# Shaping a nanobody against RpfG

The target is the cyclic di-GMP phosphodiesterase response regulator RpfG from Flavobacteriaceae.

Target sequence, possibly a single domain: MNNLSFFLIDDDEIFQFIMKNTIAEISPDIKIKFFSDGEKGMDFLKQNLGAATNLPDIILLDVNMPFMDGWEFLKEYKSLQTQIKKDVNIYLLTSSNNPHDIAMAKEISELSGYLVKPISKEGIKNLITNFPTTKWYNNEF

Starting nanobody, numbered sequentially along the chain: QVQLQESGGGLVQAGGSLRLSCAASGSISSSGQMTWYRQAPGKQREWVATMNSKGSLFYASSVEGRFTLSRDNAKNTVYLQMNSLKPEDTAVYYCNLWRDGVDYWGQGTQVTVSS

Predicted starting complex, target first:
Amino acid sequence: MNNLSFFLIDDDEIFQFIMKNTIAEISPDIKIKFFSDGEKGMDFLKQNLGAATNLPDIILLDVNMPFMDGWEFLKEYKSLQTQIKKDVNIYLLTSSNNPHDIAMAKEISELSGYLVKPISKEGIKNLITNFPTTKWYNNEF
Amino acid sequence: QVQLQESGGGLVQAGGSLRLSCAASGSISSSGQMTWYRQAPGKQREWVATMNSKGSLFYASSVEGRFTLSRDNAKNTVYLQMNSLKPEDTAVYYCNLWRDGVDYWGQGTQVTVSS
Repeated sequence: MNNLSFFLIDDDEIFQFIMKNTIAEISPDIKIKFFSDGEKGMDFLKQNLGAATNLPDIILLDVNMPFMDGWEFLKEYKSLQTQIKKDVNIYLLTSSNNPHDIAMAKEISELSGYLVKPISKEGIKNLITNFPTTKWYNNEF
Repeated sequence: QVQLQESGGGLVQAGGSLRLSCAASGSISSSGQMTWYRQAPGKQREWVATMNSKGSLFYASSVEGRFTLSRDNAKNTVYLQMNSLKPEDTAVYYCNLWRDGVDYWGQGTQVTVSS
């Protein structure tokens, strides 16, 4: 799993910096690409459907973003999913523990989990270890 | 401060329609997240549909294409239009408002779908 590719779709530049450093500490071979909103992330996916090396293995997707938020991203991703010819694990990220978002997220088959920020180094290792998974995962041990 | 009241439930035959209302008393004119849940006897509460704070609509797979959320801002009311009802839709339906970290719940309205 040392060649995994992450997308982080999150408008928080400080969080992006923290995640870049955390992933580099885990493995320098892991790639991470940043997008400041869901629309930019979605456009990149659409432009790279035929290039699996440019597509992510793991998407960390913030809920609250300008323009296209995490929920709207998931709605559009559902119609794109059949054209993505690789396993992709998508985790929703939030800064709050909204139980209604968790209930909704459990019904979205495109999601692998729902996580509350901040995400520890151990948390990131767990996402890597569980890849690829069809099991739903929340921010627990 | 905010009180929610569900209405519009009742008995309907399979294939029929009902419109549930979730009316809010108090000040909810600004953004909040409105969620419908349902609970059948002996089962866990089940997520049905959400209107998020931006107005985007999300549905459980079991109801997608049959149920539709809408909002009347003048009345502080969210509606759940339920079409092509099935016996499996029989449950007490609850609306929830999540705003600023606070939960508000209605008392529920019974929906019974007979075959």

All structures and changes in binding described here are predictions, not measurements.

## T35Y, T50L, N52W and N96Y

Q: What happens when T35Y, T50L, N52W and N96Y put larger side chains into all three CDRs, the nanobody's binding loops?

A: Predicted affinity is far lower, and the starting design remains the running best. In that design, binder Thr50 rests against target Met104 and binder Asn96 hydrogen-bonds to target His100, while the binder's Thr35 and Asn52 only graze the surface. The candidate cannot be placed reliably on the target. Crowding is plausible, but no single replacement can be blamed.

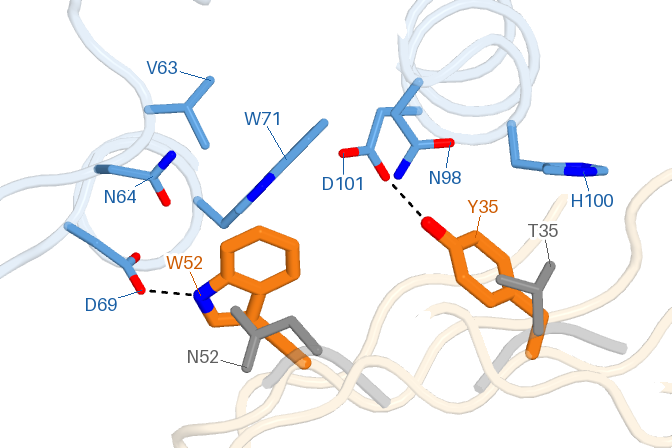
N52W and T35Y are shown near target Asp69, Trp71 and His100, with old side chains gray, new ones orange and target residues blue. Each close-up shows one of several predicted models, with close polar atoms joined by dashes; a bond that most other predictions lack is treated as absent in the text.

## N52T, S56T and W98Y

Q: How do N52T and S56T in CDR2 fare alongside W98Y in CDR3?

A: The calculation favors this candidate, which becomes the running best. Binder Thr52 packs against target Trp71, which asparagine only brushed. Binder Thr56 trades serine's hydrogen bond to target Glu72 for packing on target Lys75. Binder Tyr98 keeps the target's Asn98 and His100 but lets go of Pro99, and binder Phe58 now reaches target Ile108.

Threonine's methyl group may suit an indole ring and the hydrocarbon stem of a lysine, although the three replacements are not tested separately.

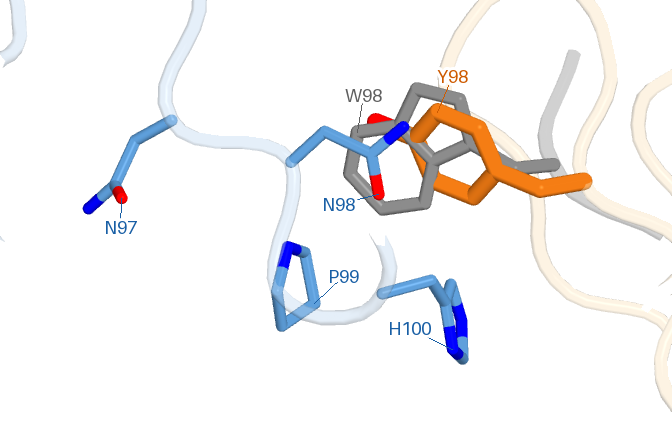
W98Y is shown beside target Asn98, Pro99 and His100.

## S30G, T52R, K54R and T56S

Q: What follows from S30G in CDR1 with T52R, K54R and T56S in CDR2?

A: The candidate underperforms badly in silico. Binder Arg52 stays against target Trp71 and gains a salt bridge to target Asp101, but the nanobody shifts. In the running best, binder Lys54 lies against target Asp69 and pairs with target Glu72, whereas Arg54 here holds neither. Packing is also lost between binder position 56 and target Lys75, and between binder Phe58 and target Ile108. The new salt bridge apparently cannot repay these losses.

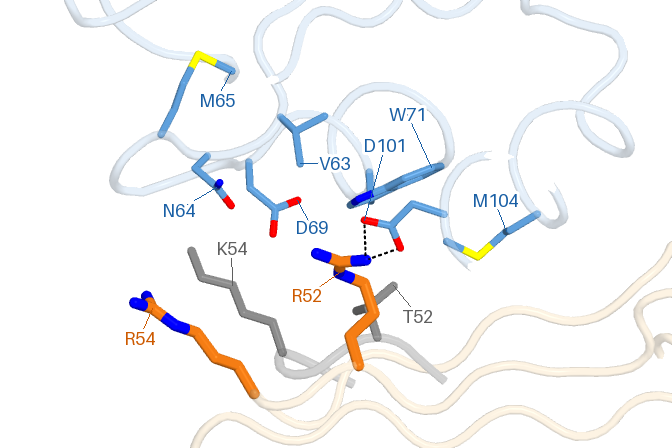
K54R and T52R appear with target Asp69, Trp71 and Asp101.

## T50F, T56V and F58W

Q: Suppose T50F, T56V and F58W give CDR2 more nonpolar bulk. What is the result?

A: They are expected to reduce affinity greatly, and no dependable binding geometry emerges. Binder Phe58 already fits among the target's Trp71, Lys75, Met104 and Ile108, and binder Thr50 leans on the same methionine. Enlarging both may overfill that space, while valine removes the hydroxyl of binder Thr56.

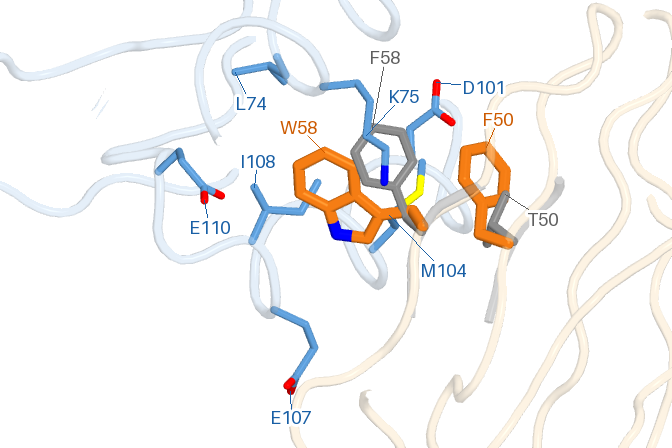
F58W and T50F are overlaid on the earlier design's pose, near target Lys75, Met104 and Ile108.

## T52Y, K54Y and T56Y

Q: How does CDR2 respond to the tyrosines of T52Y, K54Y and T56Y?

A: The calculation strongly disfavors them and leaves the nanobody's position uncertain. The binder gives up compact threonines against the target's Trp71 and Lys75, as well as the charge that pairs with target Glu72. Tyrosine is common in antibody interfaces, but these rings may be too large here, and none can form a salt bridge.

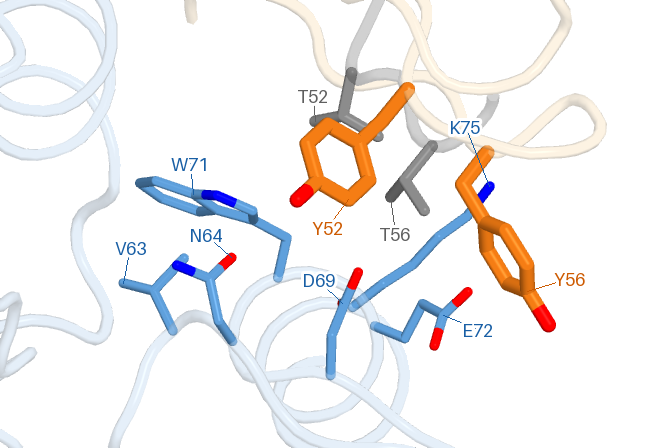
T52Y and T56Y are drawn with target Trp71, Glu72 and Lys75.

## L57V, F58Q, N96K and Y98W

Q: What about L57V and F58Q in CDR2, combined with N96K and Y98W in CDR3?

A: Predicted affinity falls steeply, with no trustworthy complex to inspect. Glutamine removes binder Phe58's ring from a largely nonpolar patch, and lysine puts a long, charged chain where binder Asn96 meets target His100. Either could be costly. Binder Leu57 bonds to target Lys75 through its backbone, which valine could in principle still do.

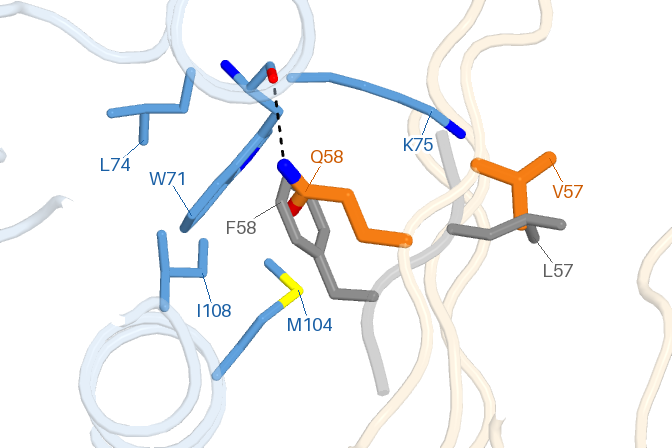
F58Q and L57V are seen near target Trp71, Lys75 and Met104.

## T50P, L57E, F58V and D103E

Q: Where do T50P, L57E and F58V in CDR2, plus D103E in CDR3, take the design?

A: It falls far below the running best in silico, and its placement is unresolved. Proline may distort the binder backbone beside target Met104, and valine probably cannot span the patch that binder Phe58 covers. Glutamate keeps the charge of binder Asp103 but lengthens a side chain that already reaches target His100.

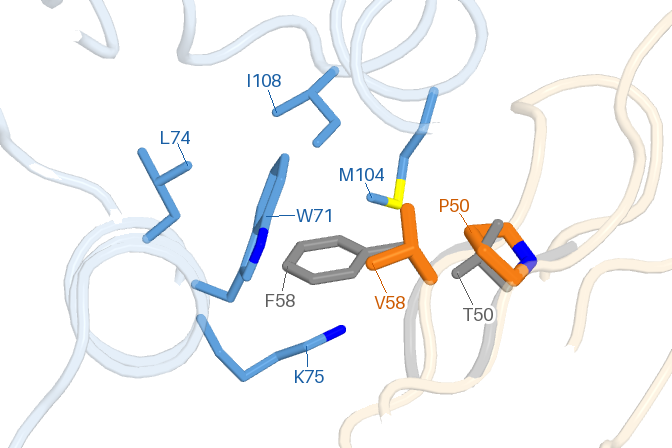
F58V and T50P are superimposed on the earlier design's pose, with target Trp71, Met104 and Ile108.

## M34L, K54R and Y98R

Q: With one replacement in each CDR, M34L, K54R and Y98R, which way does the prediction move?

A: Modelled affinity is much lower, and no convincing arrangement is found. Binder Met34 has no lasting target contact, so leucine would probably act through the nanobody's fold. Arginine preserves the charge of binder Lys54, but in place of binder Tyr98 it removes a ring lying against the target's Asn98 and His100. That loss is a reasonable suspect, though unproven.

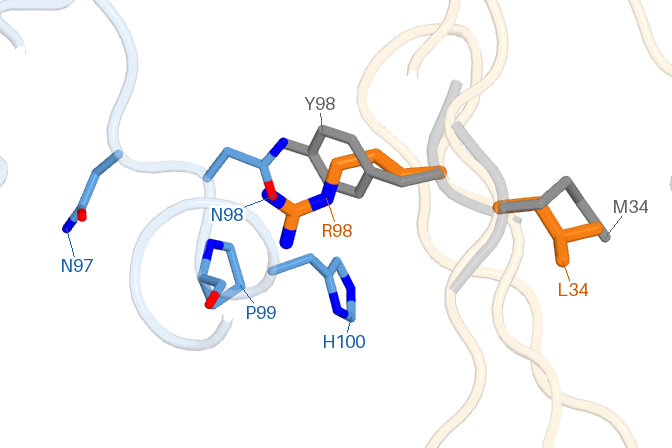
Y98R and M34L are laid onto the earlier design's pose, with target Asn98 and His100.

## N96H

Q: What does N96H in CDR3 do on its own?

A: It is expected to reduce affinity. Binder His96 still touches and hydrogen-bonds to target His100, as asparagine does, but the binder's Tyr98 and Asp103 both stop packing on that histidine. The larger ring seems to keep its own contact at its neighbours' expense, so a replacement has to be judged together with its surroundings.

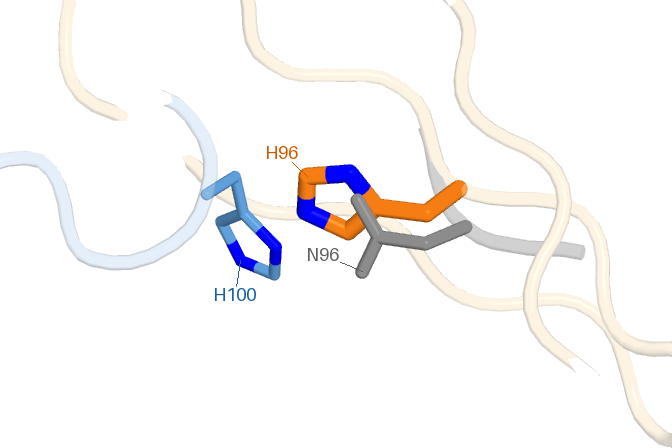
N96H is shown next to target His100.

## T50I

Q: T50I swaps a hydroxyl in CDR2 for an ethyl group. How does it fare?

A: It is heavily disfavored by the calculation. Binder Thr50 sits against target Met104, seemingly a natural partner for isoleucine, yet this replacement alone leaves no reliable complex. The position may need threonine's small size, its hydroxyl or both, a reading consistent with the candidates carrying leucine, phenylalanine and proline there.

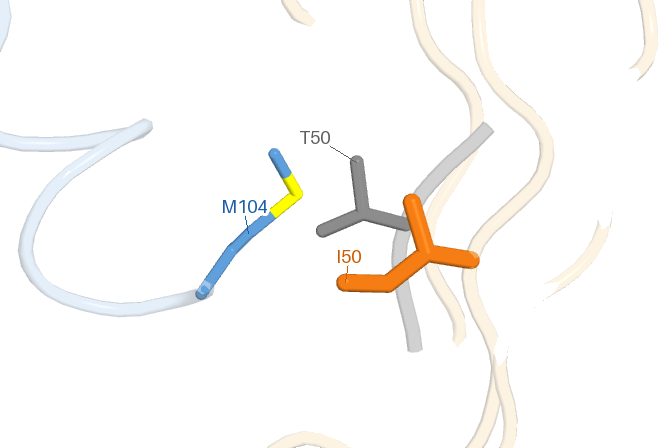
T50I is pictured with target Met104.

## L57W

Q: What comes of placing a large ring in CDR2 with L57W?

A: Predicted affinity is lower. Binder Trp57 retains the backbone hydrogen bond to target Lys75, and binder Lys54 even gains one to the backbone of target Met65. The ring finds no target partner of its own, but the contacts do not explain the decline.

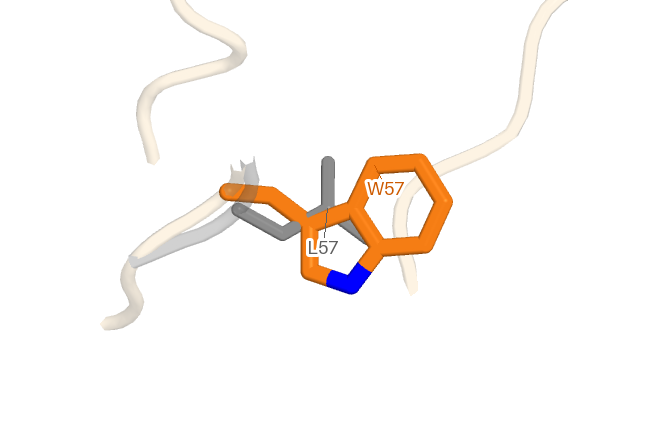
L57W is shown with no target residue near enough to draw.

## K54I, T56V, N96K and Y98F

Q: How do K54I and T56V in CDR2 work out with N96K and Y98F in CDR3?

A: This candidate underperforms by a wide margin in silico and has no well-defined pose. Isoleucine cannot replace the salt bridge from binder Lys54 to target Glu72, and lysine may fit poorly where binder Asn96 meets target His100. The binder's Thr56 and Tyr98 also lose their hydroxyls, so the cause cannot be narrowed down.

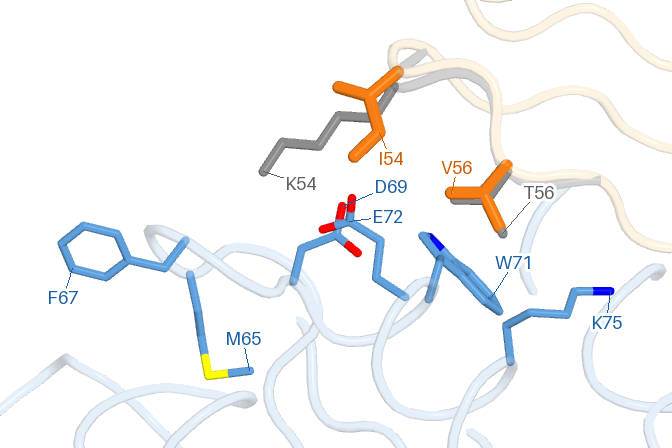
K54I and T56V are placed on the earlier design's pose, near target Asp69, Glu72 and Lys75.

## S53K

Q: What is the effect of adding a positive charge to CDR2 with S53K?

A: Predicted affinity is higher, and this candidate becomes the running best. Neither serine nor lysine at binder position 53 holds a steady target contact in this comparison, but neighbouring Lys54 gains packing against target Glu72. The added charge may complement the target's acidic Asp69 and Glu72, or help the loop settle against them.

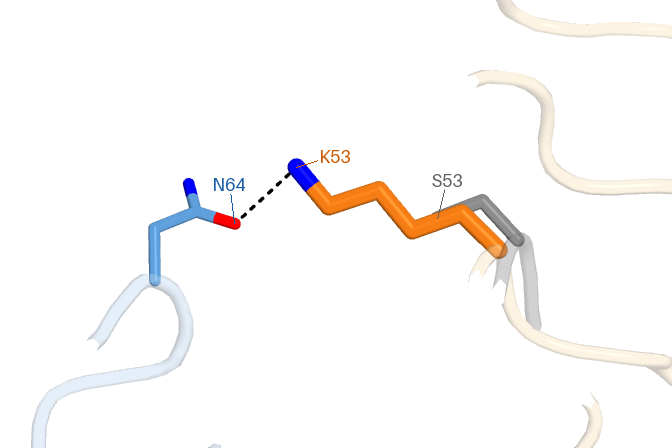
S53K is drawn near target Asn64.

## G101D

Q: And what is the effect of adding a negative charge to CDR3 with G101D?

A: Predicted affinity is essentially unchanged, so the replacement is not kept. Binder position 101 makes no persistent contact as either glycine or aspartate, which probably explains the indifference.

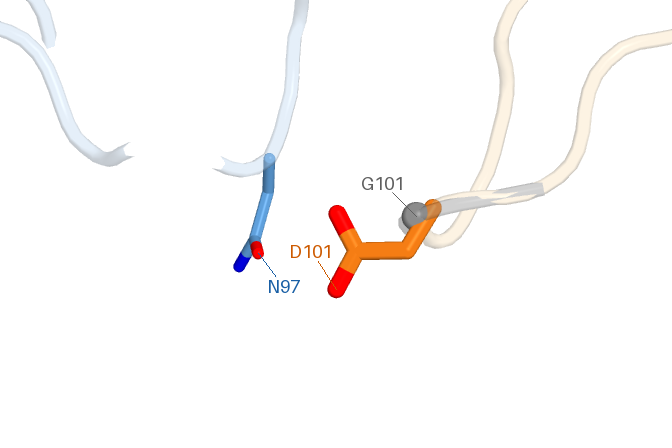
The binder's G101D appears with target Asn97.

## T52E, F58S, N96G and Y98N

Q: What happens with T52E and F58S in CDR2 and N96G and Y98N in CDR3?

A: The set is expected to reduce affinity sharply, and it yields no credible complex. The binder loses Phe58's ring from the patch around target Trp71, along with both Tyr98's ring and Asn96's amide beside target His100. Binder Glu52 may also be repelled by target Asp69. Several supports are probably weakened at once.

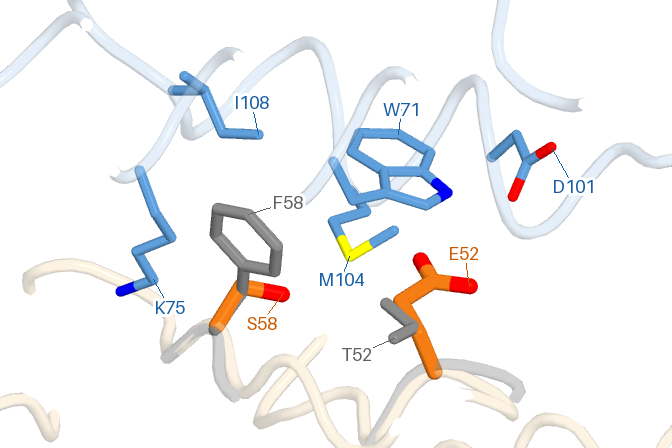
F58S and T52E are mapped onto the earlier design's pose, with target Trp71, Lys75 and Met104.

## T52R, K54S and Y98W

Q: T52R and K54S move a positive charge along CDR2, while Y98W restores tryptophan in CDR3. What results?

A: Computed affinity is far lower. Binder Arg52 again pairs with target Asp101, and binder Trp98 regains target Pro99. However, the nanobody moves, its Ser54 only skims target Glu72, and its Thr56 and Phe58 both come away from target Lys75. Both candidates containing Arg52 shift, which suggests that reaching target Asp101 pulls CDR2 off more useful contacts.

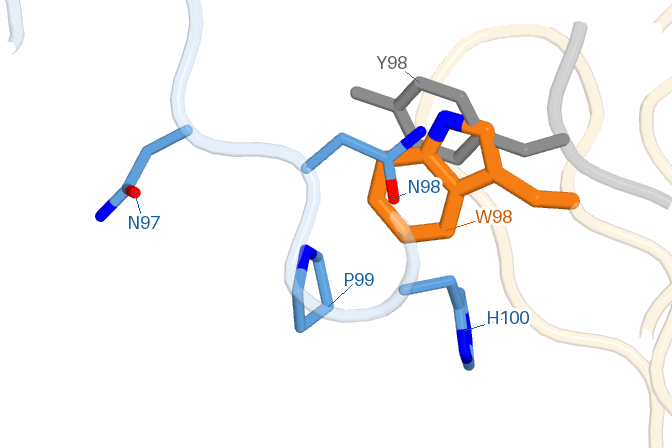
Y98W is viewed alongside target Asn98, Pro99 and His100.

## S30G, G32A, K54R and D103S

Q: How do S30G and G32A in CDR1 fare with K54R in CDR2 and D103S in CDR3?

A: The candidate outperforms the running best in silico and takes its place. Binder Arg54 keeps lysine's hydrogen bond to the backbone of target Phe67 and its salt bridge to target Glu72, and adds a salt bridge to target Asp69. Binder Ser103 still hydrogen-bonds to target His100, without aspartate's packing. Binder positions 30 and 32 have no stable contact before or after.

Arginine's broad charged group plausibly suits the paired acids, but its contribution is not isolated. K54R also occurs in two strongly disfavored candidates, so the accompanying replacements matter.

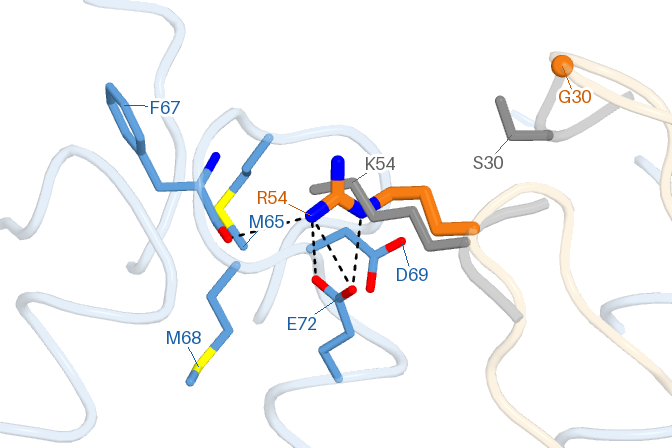
K54R and S30G are displayed with target Phe67, Asp69 and Glu72.

## S103R

Q: What does an arginine do in CDR3, as S103R?

A: The calculation disfavors it strongly and finds no secure placement. Binder Ser103 hydrogen-bonds to target His100, which is already surrounded by the binder's Tyr37, Asn96, Tyr98 and Trp105. Short aspartate and serine are both accommodated, so arginine's length or positive charge probably disrupts this cluster.

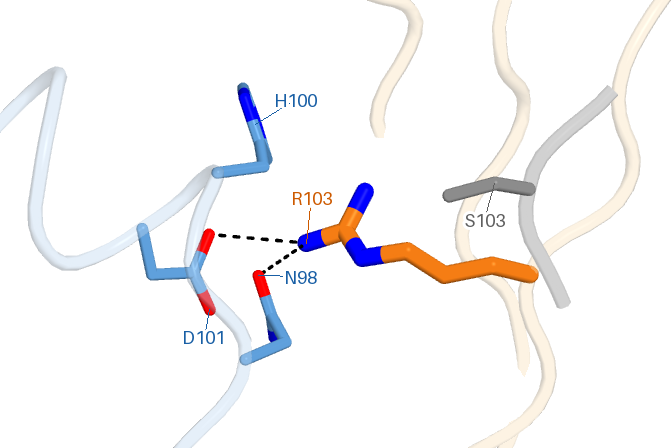
S103R is shown near target Asn98, His100 and Asp101.

## What this target wants from a binder

The best design overall carries S30G, G32A, N52T, S53K, K54R, S56T, W98Y and D103S. Its predicted affinity is far higher than that of the starting nanobody, and its interface is modelled with confidence.

Its sequence: QVQLQESGGGLVQAGGSLRLSCAASGSISGSAQMTWYRQAPGKQREWVATMTKRGTLFYASSVEGRFTLSRDNAKNTVYLQMNSLKPEDTAVYYCNLYRDGVSYWGQGTQVTVSS

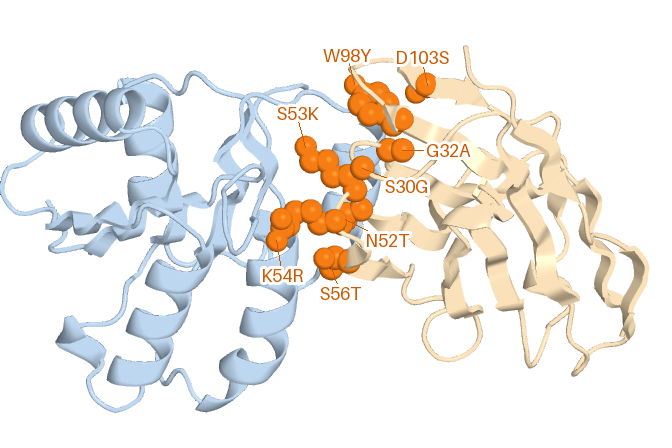
The whole complex shows the target in pale blue and the binder in pale orange, with side chains that differ from the start as orange spheres.

Around target His100, the predictions favor aromatic rings combined with short hydrogen-bonding side chains. The binder's Tyr37, Tyr98 and Trp105 supply the rings, and its Asn96 and Ser103 the short polar groups. Next door, binder Gln33 hydrogen-bonds to target Asp101.

On the target surface formed by Trp71, Lys75, Met104 and Ile108, they favor binder Phe58 with compact threonines at 50, 52 and 56. Binder Trp47 adds framework packing against the target's Ala103, Met104 and Glu107, and binder Leu57 contributes through its backbone.

Near the target's Asp69 and Glu72, they favor positive charge. Binder Arg54 bridges both acids, and in the finished design binder Lys53 hydrogen-bonds to target Asn64.

The predictions argue against extra bulk at binder positions 50, 57, 96 and 103, where single replacements are disfavored. With less certainty, because the replacements come in groups, they also argue against losing the ring at 58 or 98, removing the charge at 54, or placing a long or bulky side chain at 52.